A binder for this site on a bacterial Roadblock/LC7 family protein faces a mixed surface, where nonpolar side chains sit beside acidic and basic ones. Covering nonpolar groups releases water and generally helps association, but covering a charge is costly unless the binder supplies a polar partner. Here the binder is a nanobody. All structures and outcomes described come from calculation, not from experiment.

Target sequence: MSFRAHLEQVCRSVDGAVACSLMGMDGIEIDTHLTGEGDVADVRSLLVEYSGVLRSAREAAEAHEAGGVAEVAIATDKLLAVARQVSPEYFMVVALTPGGNLGKARYLLRVTAPKLEEEL

Starting nanobody: EVQLVESGGGLVQAGGSLRLSCAASGFTFRIALLDWYRQAPGKQRVVVASIYPGGGTDYSNSVKGRFTISRDNAKNTVYLQMNSLKPEDTAVYYCAATVRVAPYKSGRYWGQGTQVTVSS

The two are predicted to dock like this:
């Protein structure tokens, strides 16, 4: 199954999905699926900016010997985003409308991340 | 040194076709995110098509169904096939690449652009 197919399946499986992306810690999108939902005009650019947040979280955890970072969630008025580390170099992020099911999104990322790692 | 060199622009009548090419060098092409942008006179430069390292593609609504982005990793070349051209497609078209420049850091690079003029 391709990266795009996995990302599409995550989006189909959770209410309120706006986007799902597999992205490098360098901010390069390996692939991104957009559903067309949501009120954020440039959700791709926003998620790329969120790669910097994940990188900062990893640096902070390392500096304080807290171990690795598994996930980060960011909620704004118009968008819920949850990112999950896939490998040392890559992470997944799913974006939802504010009413979206964040708990299911976190679960889907947890079960999907190993599948994407196999394809890297 | 990163280089992107566009070619294939020119003057064409409405309804016609053009194929733009962008030859790339100086980076690992197969893992780069590649885009075509365009800039009409007096307007902002805007993305028209993207092709991800994972093989997925996206198009702006104004070109969807008429333009096709593709990549040839063996030739380090990205293409934009432009069909059913309209006068509003008149613009300078730019190739752009987002590439890894360091661990956890990417850079975006641009070609010089190629003029496309669509006469009515």
């Amino acid at each position: 199954m391709s990266f795009r197919a996995h990302l599409e399946q995550v989006c189909r499986s959770v209410d309120g999905a706006v986007a799902c992306s597999l992205m490098g810690m360098d901010g390069i999108e390996i692939d991104t699926h957009l559903t067309g939902e949501g009120d954020v005009a440039d959700v791709r650019s926003l998620l790329v900016e969120y790669s910097g947040v994940l990188r900062s979280a990893r640096e902070a955890a390392e500096a304080h010997e807290a171990g690795g970072v598994a996930e980060v969630a960011i909620a704004t008025d118009k968008l819920l985003a949850v990112a999950r580390q896939v490998s040392p170099e890559y992470f997944m992020v799913v974006a939802l409308t504010p009413g979206g099911n964040l708990g299911k999104a976190r679960y889907l990322l947890r079960v999907t991340a190993p599948k994407l790692e196999e394809e890297l | 040194e990163v280089q992107l060199v566009e070619s294939g622009g020119g003057l064409v009548q409405a309804g016609g076709s053009l194929r733009l090419s962008c030859a790339a060098s100086g980076f690992t092409f197969r893992i780069a995110l590649l885009d075509w942008y365009r800039q009409a006179p007096g307007k902002q430069r805007v993305v028209v098509a993207s092709i991800y390292p994972g093989g997925g593609t996206d198009y702006s609504n104004s070109v969807k169904g008429r333009f096709t982005i593709s990549r040839d990793n063996a030739k380090n070349t990205v293409y934009l096939q432009m069909n059913s051209l309209k006068p509003e497609d008149t613009a300078v078209y730019y190739c752009a690449a987002t590439v890894r420049v360091a661990p956890y850091k990417s850079g975006r690079y641009w070609g010089q652009g190629t003029q496309v003029t669509v006469s009515s």

The target's site includes a loop (M25, D26, I28, E29), the following strand (I30, D31, T32) and the helical residues F3, R4, R44 and R55. Of the nanobody's binding loops, CDR2 lies along the strand, with Y52 against target E29 through T32 and R44, while CDR3 meets the target's loop and R55. The starting design is the first lead, and each mutant is built from the current lead and compared with it.

## Mutant 1: T57→I and Y104→R

In CDR2, T57 only grazes target R4. In CDR3, Y104 rests against target M25 and R55, with a backbone hydrogen bond to the latter. The mutations are predicted to be tolerated, and the lead is unchanged. I57 remains peripheral, R104 only brushes target M25, D26 and R55, and binder G56 loses its backbone hydrogen bond to target D31. The thinner contacts do not explain the neutral outcome.

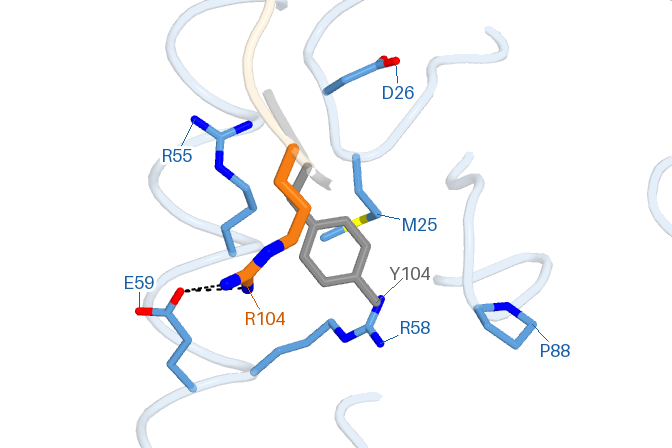
Y104→R near target M25, D26 and R55, with the old side chain gray, the new one orange and target residues blue. The close-ups each come from a single predicted structure, whose polar contacts are dashed; only those that persist from model to model count as bonds in the text.

## Mutant 2: V99→W and Y104→V

Both positions lie in CDR3, where V99 lightly touches target I28 and Y104 covers target M25 and R55. The calculation strongly disfavors this mutant, which is dropped. No reliable binding pose emerges. Tryptophan may crowd the interface, or β-branched valine may distort the loop.

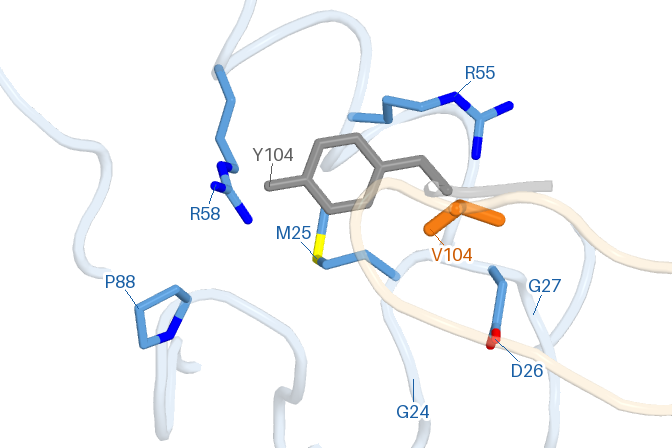
Y104→V laid onto the earlier pose, near target M25, D26 and R55.

## Mutant 3: G54→L

G54 in CDR2 forms a backbone-to-backbone hydrogen bond with target I30. Leucine is expected to enhance affinity, and this mutant becomes the current lead. L54 nestles against target F3 and I30, although the original bond and that from binder G56 to target D31 disappear. A nonpolar side chain probably helps by burying surface that glycine leaves exposed.

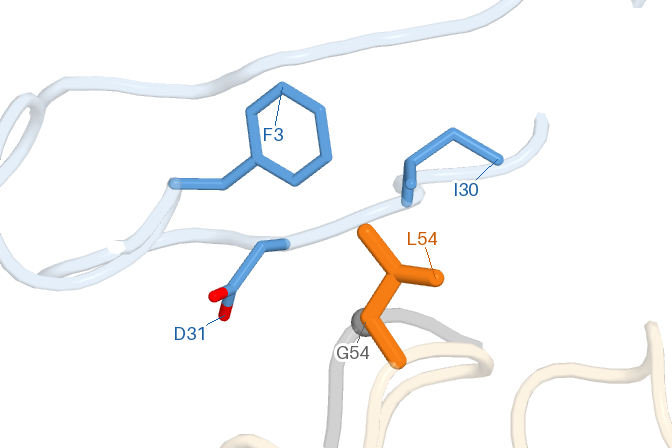
G54→L beside target F3, I30 and D31.

## Mutant 4: T98→N

T98 in CDR3 makes marginal contact with target I28. The mutation is predicted to diminish binding and is not kept. N98 presses more closely on target I28, while binder Y52 loses its packing against target R44. Setting a polar amide against a hydrocarbon may cost more in lost hydration than the contact repays.

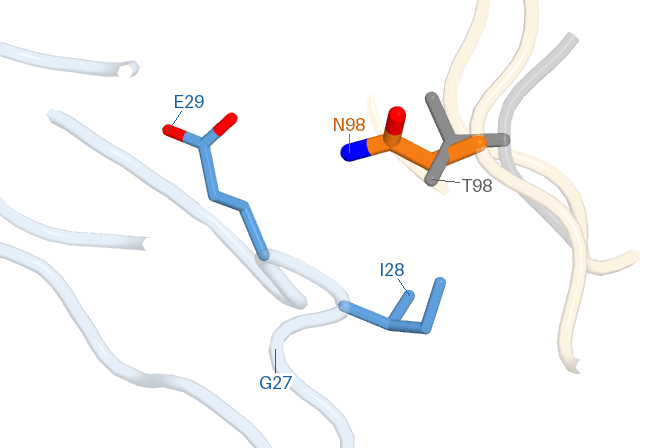
T98→N near target G27, I28 and E29.

## Mutant 5: S106→G

S106 in CDR3 leans on target I28 and hydrogen-bonds to the backbone of target D26 through both its backbone and its hydroxyl. Glycine is predicted to be damaging, so serine stays. Only the bond between backbones survives. The missing side-chain contacts, perhaps with added loop flexibility, are the likely cause.

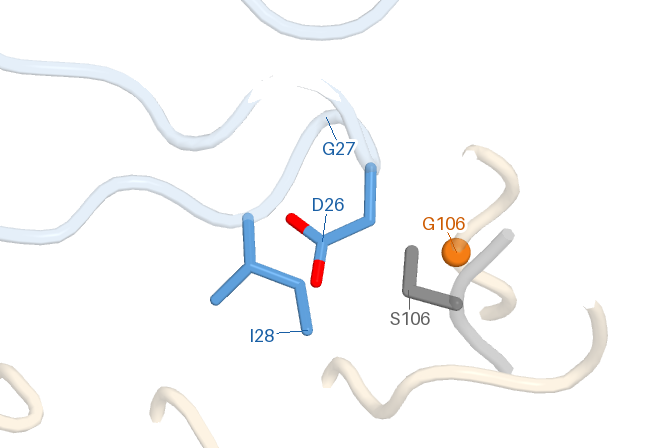
S106→G beside target D26, G27 and I28.

## Mutant 6: S50→D and P53→Q

In CDR2, S50 hydrogen-bonds to target R44 and P53 sits against target I30. The pair is expected to reduce affinity and is discarded. Q53 still meets target I30, and D50 forms a salt bridge with target R44. However, binder D35 loses its own bridge to that arginine, and binder T57 loses a backbone hydrogen bond to target R4. The aspartates may compete for one partner, though glutamine could share the blame.

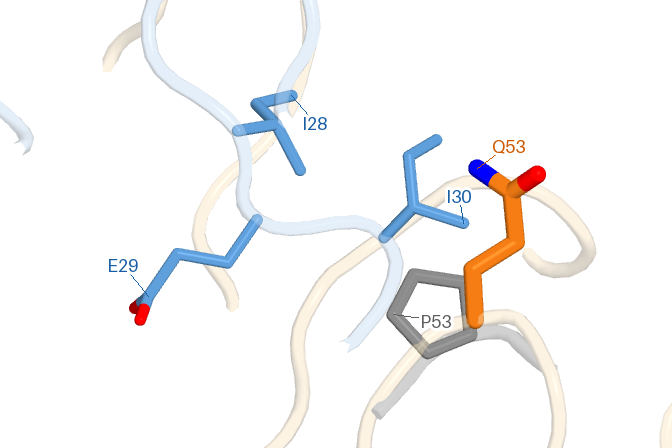
P53→Q near target I28, E29 and I30.

## Mutant 7: P53→I and D58→V

P53 contacts target I30, while D58, farther along CDR2, forms a salt bridge with target R4. The combination is predicted to be advantageous and becomes the current lead.

I53 only skims target I28 and I30, but V58 packs against target L34 and V40, and binder V47 gains contact with target V40 and A41. Binder Y52 adds a hydrogen bond to target E29. Meanwhile, binder Y52, L54 and Y104 lose packing with target R44, I30 and R55, respectively. New nonpolar burial may offset these losses, but neither mutation can be credited alone.

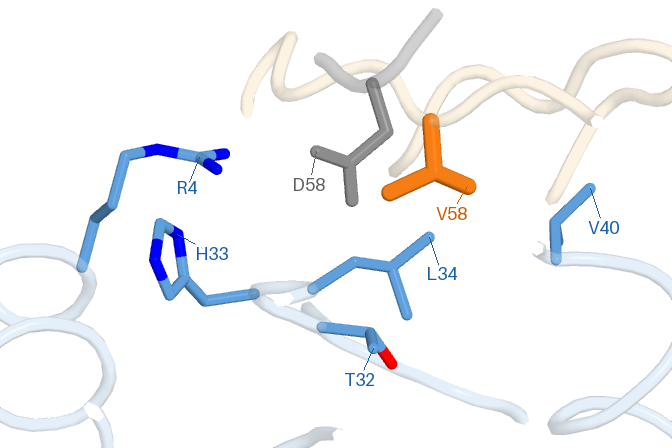
D58→V with target R4, L34 and V40.

## Mutant 8: S50→D and G56→R

Within CDR2, S50 bonds to target R44, and G56 lies at the edge of target R4 and D31. These mutations are predicted to be severely damaging and are set aside. The calculation cannot place the nanobody with confidence. D50 may again compete with binder D35, while R56 would bring bulk and positive charge close to target R4.

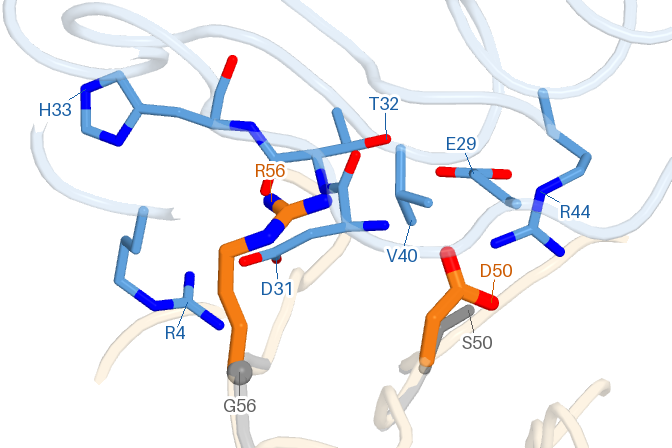
G56→R and S50→D laid onto the earlier pose, near target R4, D31 and R44.

## Mutant 9: L54→A and K105→Q

L54 in CDR2 now rests on target F3, and K105 in CDR3 scarcely reaches target D26. Predicted binding is essentially unchanged, and the current lead stands. A54 gives up target F3 but packs against target I30 and D31 and regains the backbone bond to I30. Binder N61 gains a hydrogen bond to target D39, and binder R100 a salt bridge to target E89. These gains may compensate for the smaller side chain.

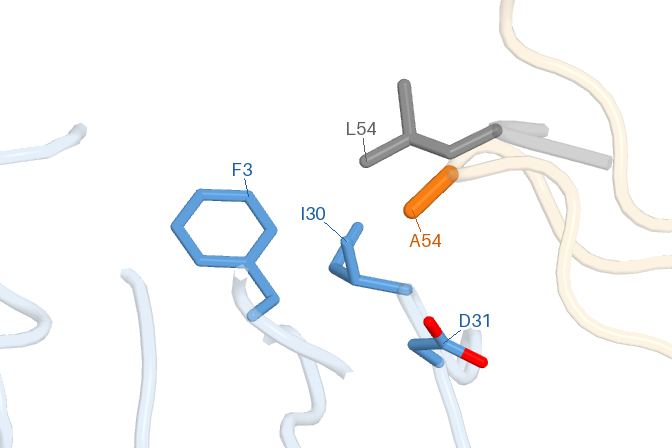
L54→A beside target F3, I30 and D31.

## Mutant 10: T98→N

In the current lead, T98 of CDR3 still just brushes target I28. Asparagine is expected to reduce affinity sharply and is rejected. With no dependable pose, contacts cannot explain why the penalty is larger than before. Threonine's branched side chain may help shape CDR3.

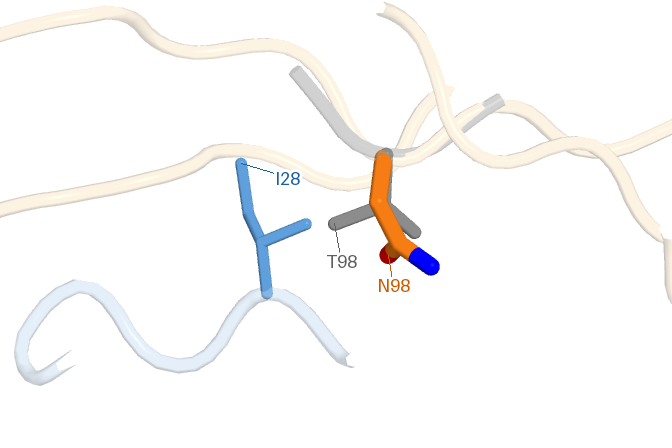
T98→N laid onto the earlier pose, beside target I28.

## Mutant 11: R100→S and Y104→M

In CDR3, R100 forms a salt bridge with target D26, and Y104 lies against target M25. The mutant is disfavored by the calculation and goes no further. The nanobody shifts: S100 meets target Y107 and hydrogen-bonds to target R110, M104 makes a backbone hydrogen bond to target R84, and binder Y59 loses its backbone bond with target V40. Removing the charge and the ring together probably frees CDR3 from its original site.

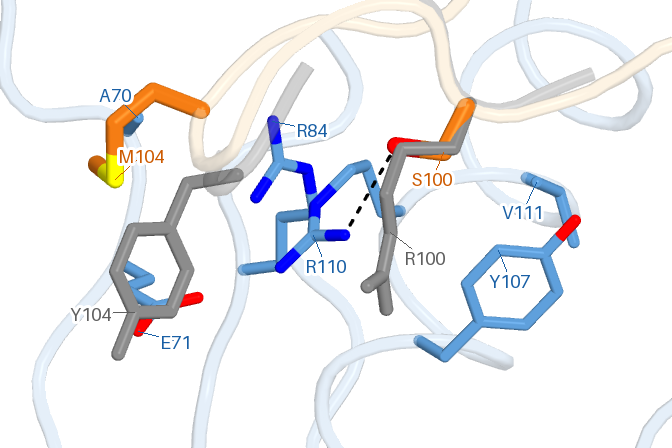
Y104→M and R100→S, with the old binder laid onto the new pose, near target R84, Y107 and R110.

## Mutant 12: T57→S

T57 in CDR2 has no persistent contact with the target. Serine is predicted to be tolerated, leaving the current lead in place. S57 only grazes target R4, so the missing methyl group apparently matters little.

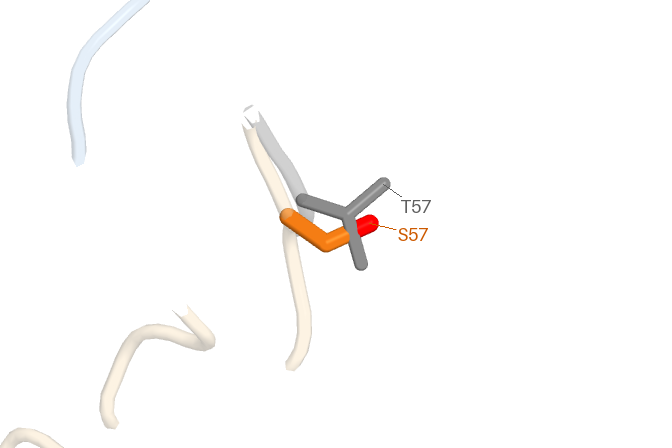
T57→S, with no target residue close enough to be drawn.

## Mutant 13: R108→M

R108 in CDR3 holds its positive charge near that of target R44. The calculation is indifferent to the mutation, which is not adopted. M108 makes no lasting target contact, and binder L54 regains packing against target I30. The repulsion may have been weak, perhaps screened by water.

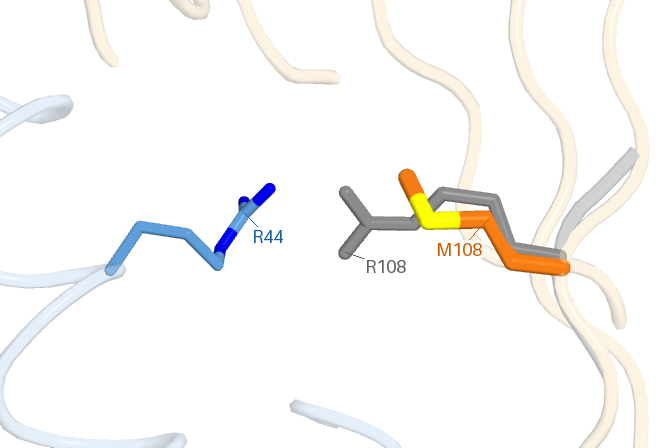
R108→M near target R44.

## Mutant 14: L34→M and V58→S

The binder's L34, in CDR1, has no stable target contact, while V58 in CDR2 meets the target's L34 and V40. Affinity is expected to stay about the same, and the current lead is retained.

M34 remains disengaged, and S58 only skims target L34. Binder V47 leaves target V40 and A41, and binder Y52 loses its bond to target E29. In exchange, binder L54, R100 and Y104 gain packing with target I30, D26 and R55, respectively. The nonpolar patch around target V40 thus appears dispensable.

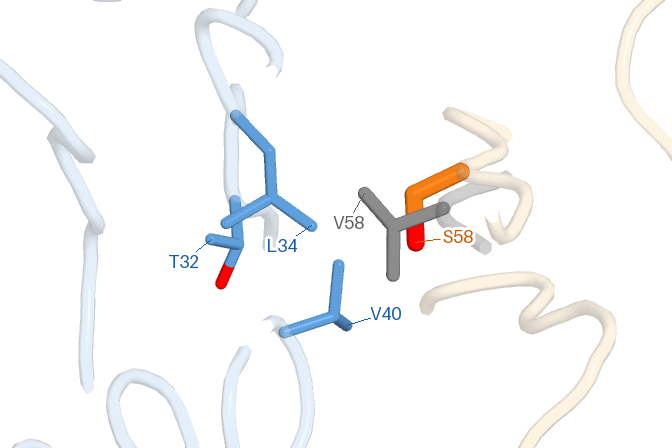
V58→S near target T32, L34 and V40.

## Mutant 15: S50→W and Y52→K

In CDR2, S50 bonds to target R44, while Y52 spans target E29 through T32 and hydrogen-bonds to both ends of that stretch. The pair is predicted to diminish binding greatly and is abandoned. No convincing pose is found. Tryptophan probably overfills serine's space, and lysine is unlikely to replace the broad face of the ring; either might suffice.

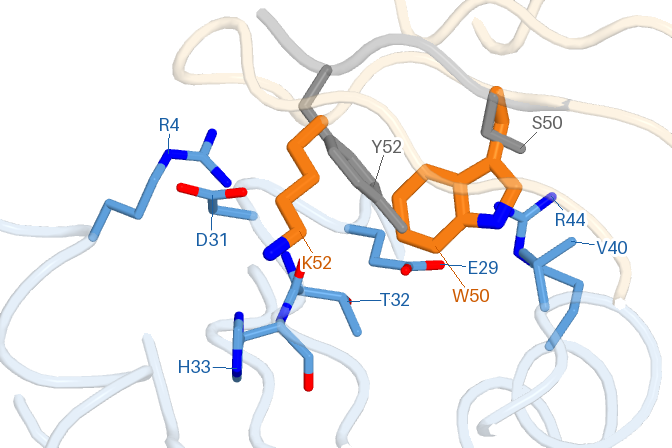
Y52→K and S50→W laid onto the earlier pose, near target E29, D31, T32 and R44.

## Mutant 16: L33→S and L54→A

L33 in CDR1 lightly touches target I28 and E29, and L54 in CDR2 contacts target F3. This mutant is strongly disfavored by the calculation and is not kept. Its pose is uncertain. Because L54→A is tolerated in mutant 9, suspicion falls on L33→S or the combination. L33 may support the neighboring binding loops.

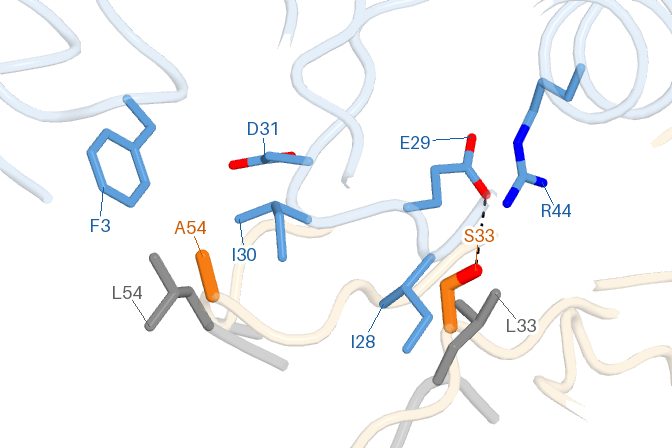
L33→S and L54→A with target F3, I28, E29 and I30.

## Mutant 17: I31→R and V58→S

I31 in CDR1 makes no consistent target contact, and V58 in CDR2 lies against target L34 and V40. Together the mutations are predicted to boost binding, giving a new current lead.

R31 also lacks a steady partner, and S58 just reaches target R44. Binder Y52 trades its bond to target E29 for packing and a hydrogen bond with target R44, binder I53 gains a backbone bond with target I30, and binder V47 leaves target V40 and A41. A better-seated CDR2 may account for the gain. Since V58→S brings no benefit in mutant 14, R31 may contribute indirectly, but it is never tested alone.

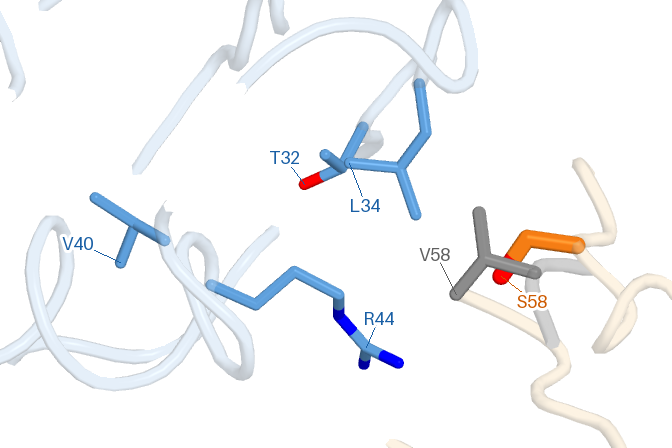
V58→S near target T32, L34, V40 and R44.

## Mutant 18: T98→N and S106→G

In CDR3, T98 grazes target I28, while S106 rests on that residue and bonds to the backbone of target D26. The pair is predicted to be highly damaging, and the current lead stays. No trustworthy pose results. Each mutation is disfavored alone, and together they may disorder the loop.

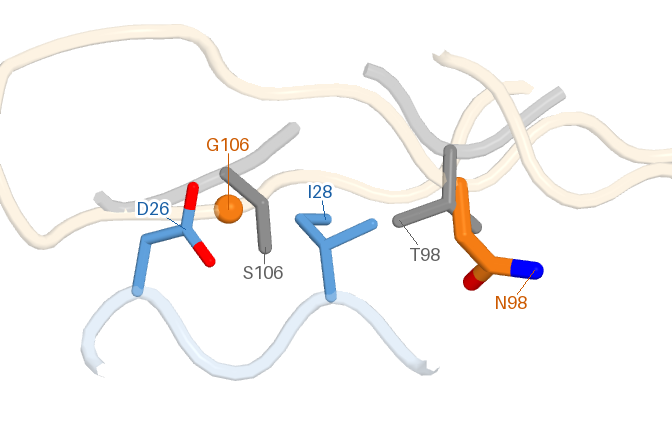
S106→G and T98→N beside target D26 and I28.

## What the predictions favor

The best design overall is mutant 17, which differs from the start by I31→R, P53→I, G54→L and D58→S. The calculation strongly favors it over the starting nanobody, although its interface is modelled with only moderate confidence.

Its sequence: EVQLVESGGGLVQAGGSLRLSCAASGFTFRRALLDWYRQAPGKQRVVVASIYILGGTSYSNSVKGRFTISRDNAKNTVYLQMNSLKPEDTAVYYCAATVRVAPYKSGRYWGQGTQVTVSS

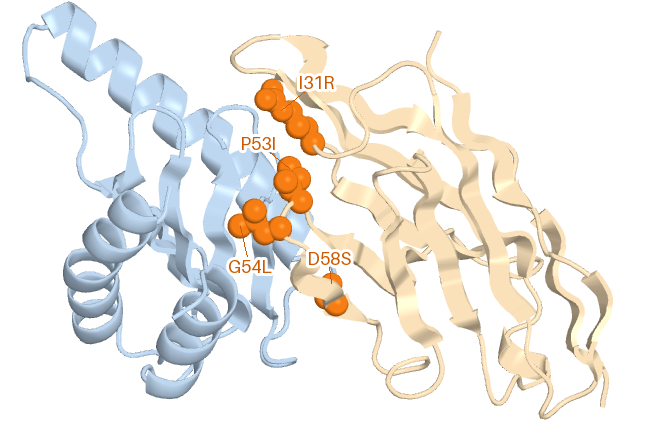
The whole final complex, with the target pale blue, the binder pale orange and side chains that differ from the start as orange spheres.

The predictions favor a CDR2 fitted closely to the target's strand. An aromatic Y52 covers target E29, D31, T32 and R44. Nonpolar residues at binder positions 53 and 54 cover target F3, I28 and I30, while their backbones hydrogen-bond to I30. Target R44 is served by an acidic D35, a small neutral S50 and a hydrogen bond from Y52, all on the binder.

In CDR3, the predictions favor threonine at 98 and a small hydroxyl side chain at 106, facing target I28 and the backbone of D26. Binder R100 meets target D26, and Y104 covers target M25 and R55, although a mutant with arginine at 104 is tolerated. Binder positions 57, 105 and 108 appear permissive, and 58 accepts valine or serine.

The clearest changes to avoid are asparagine at binder position 98 and glycine at 106. Paired mutations also argue, less directly, against acid or bulk at 50, lysine at 52, arginine at 56, serine at 33, and replacing Y104 together with V99 or R100.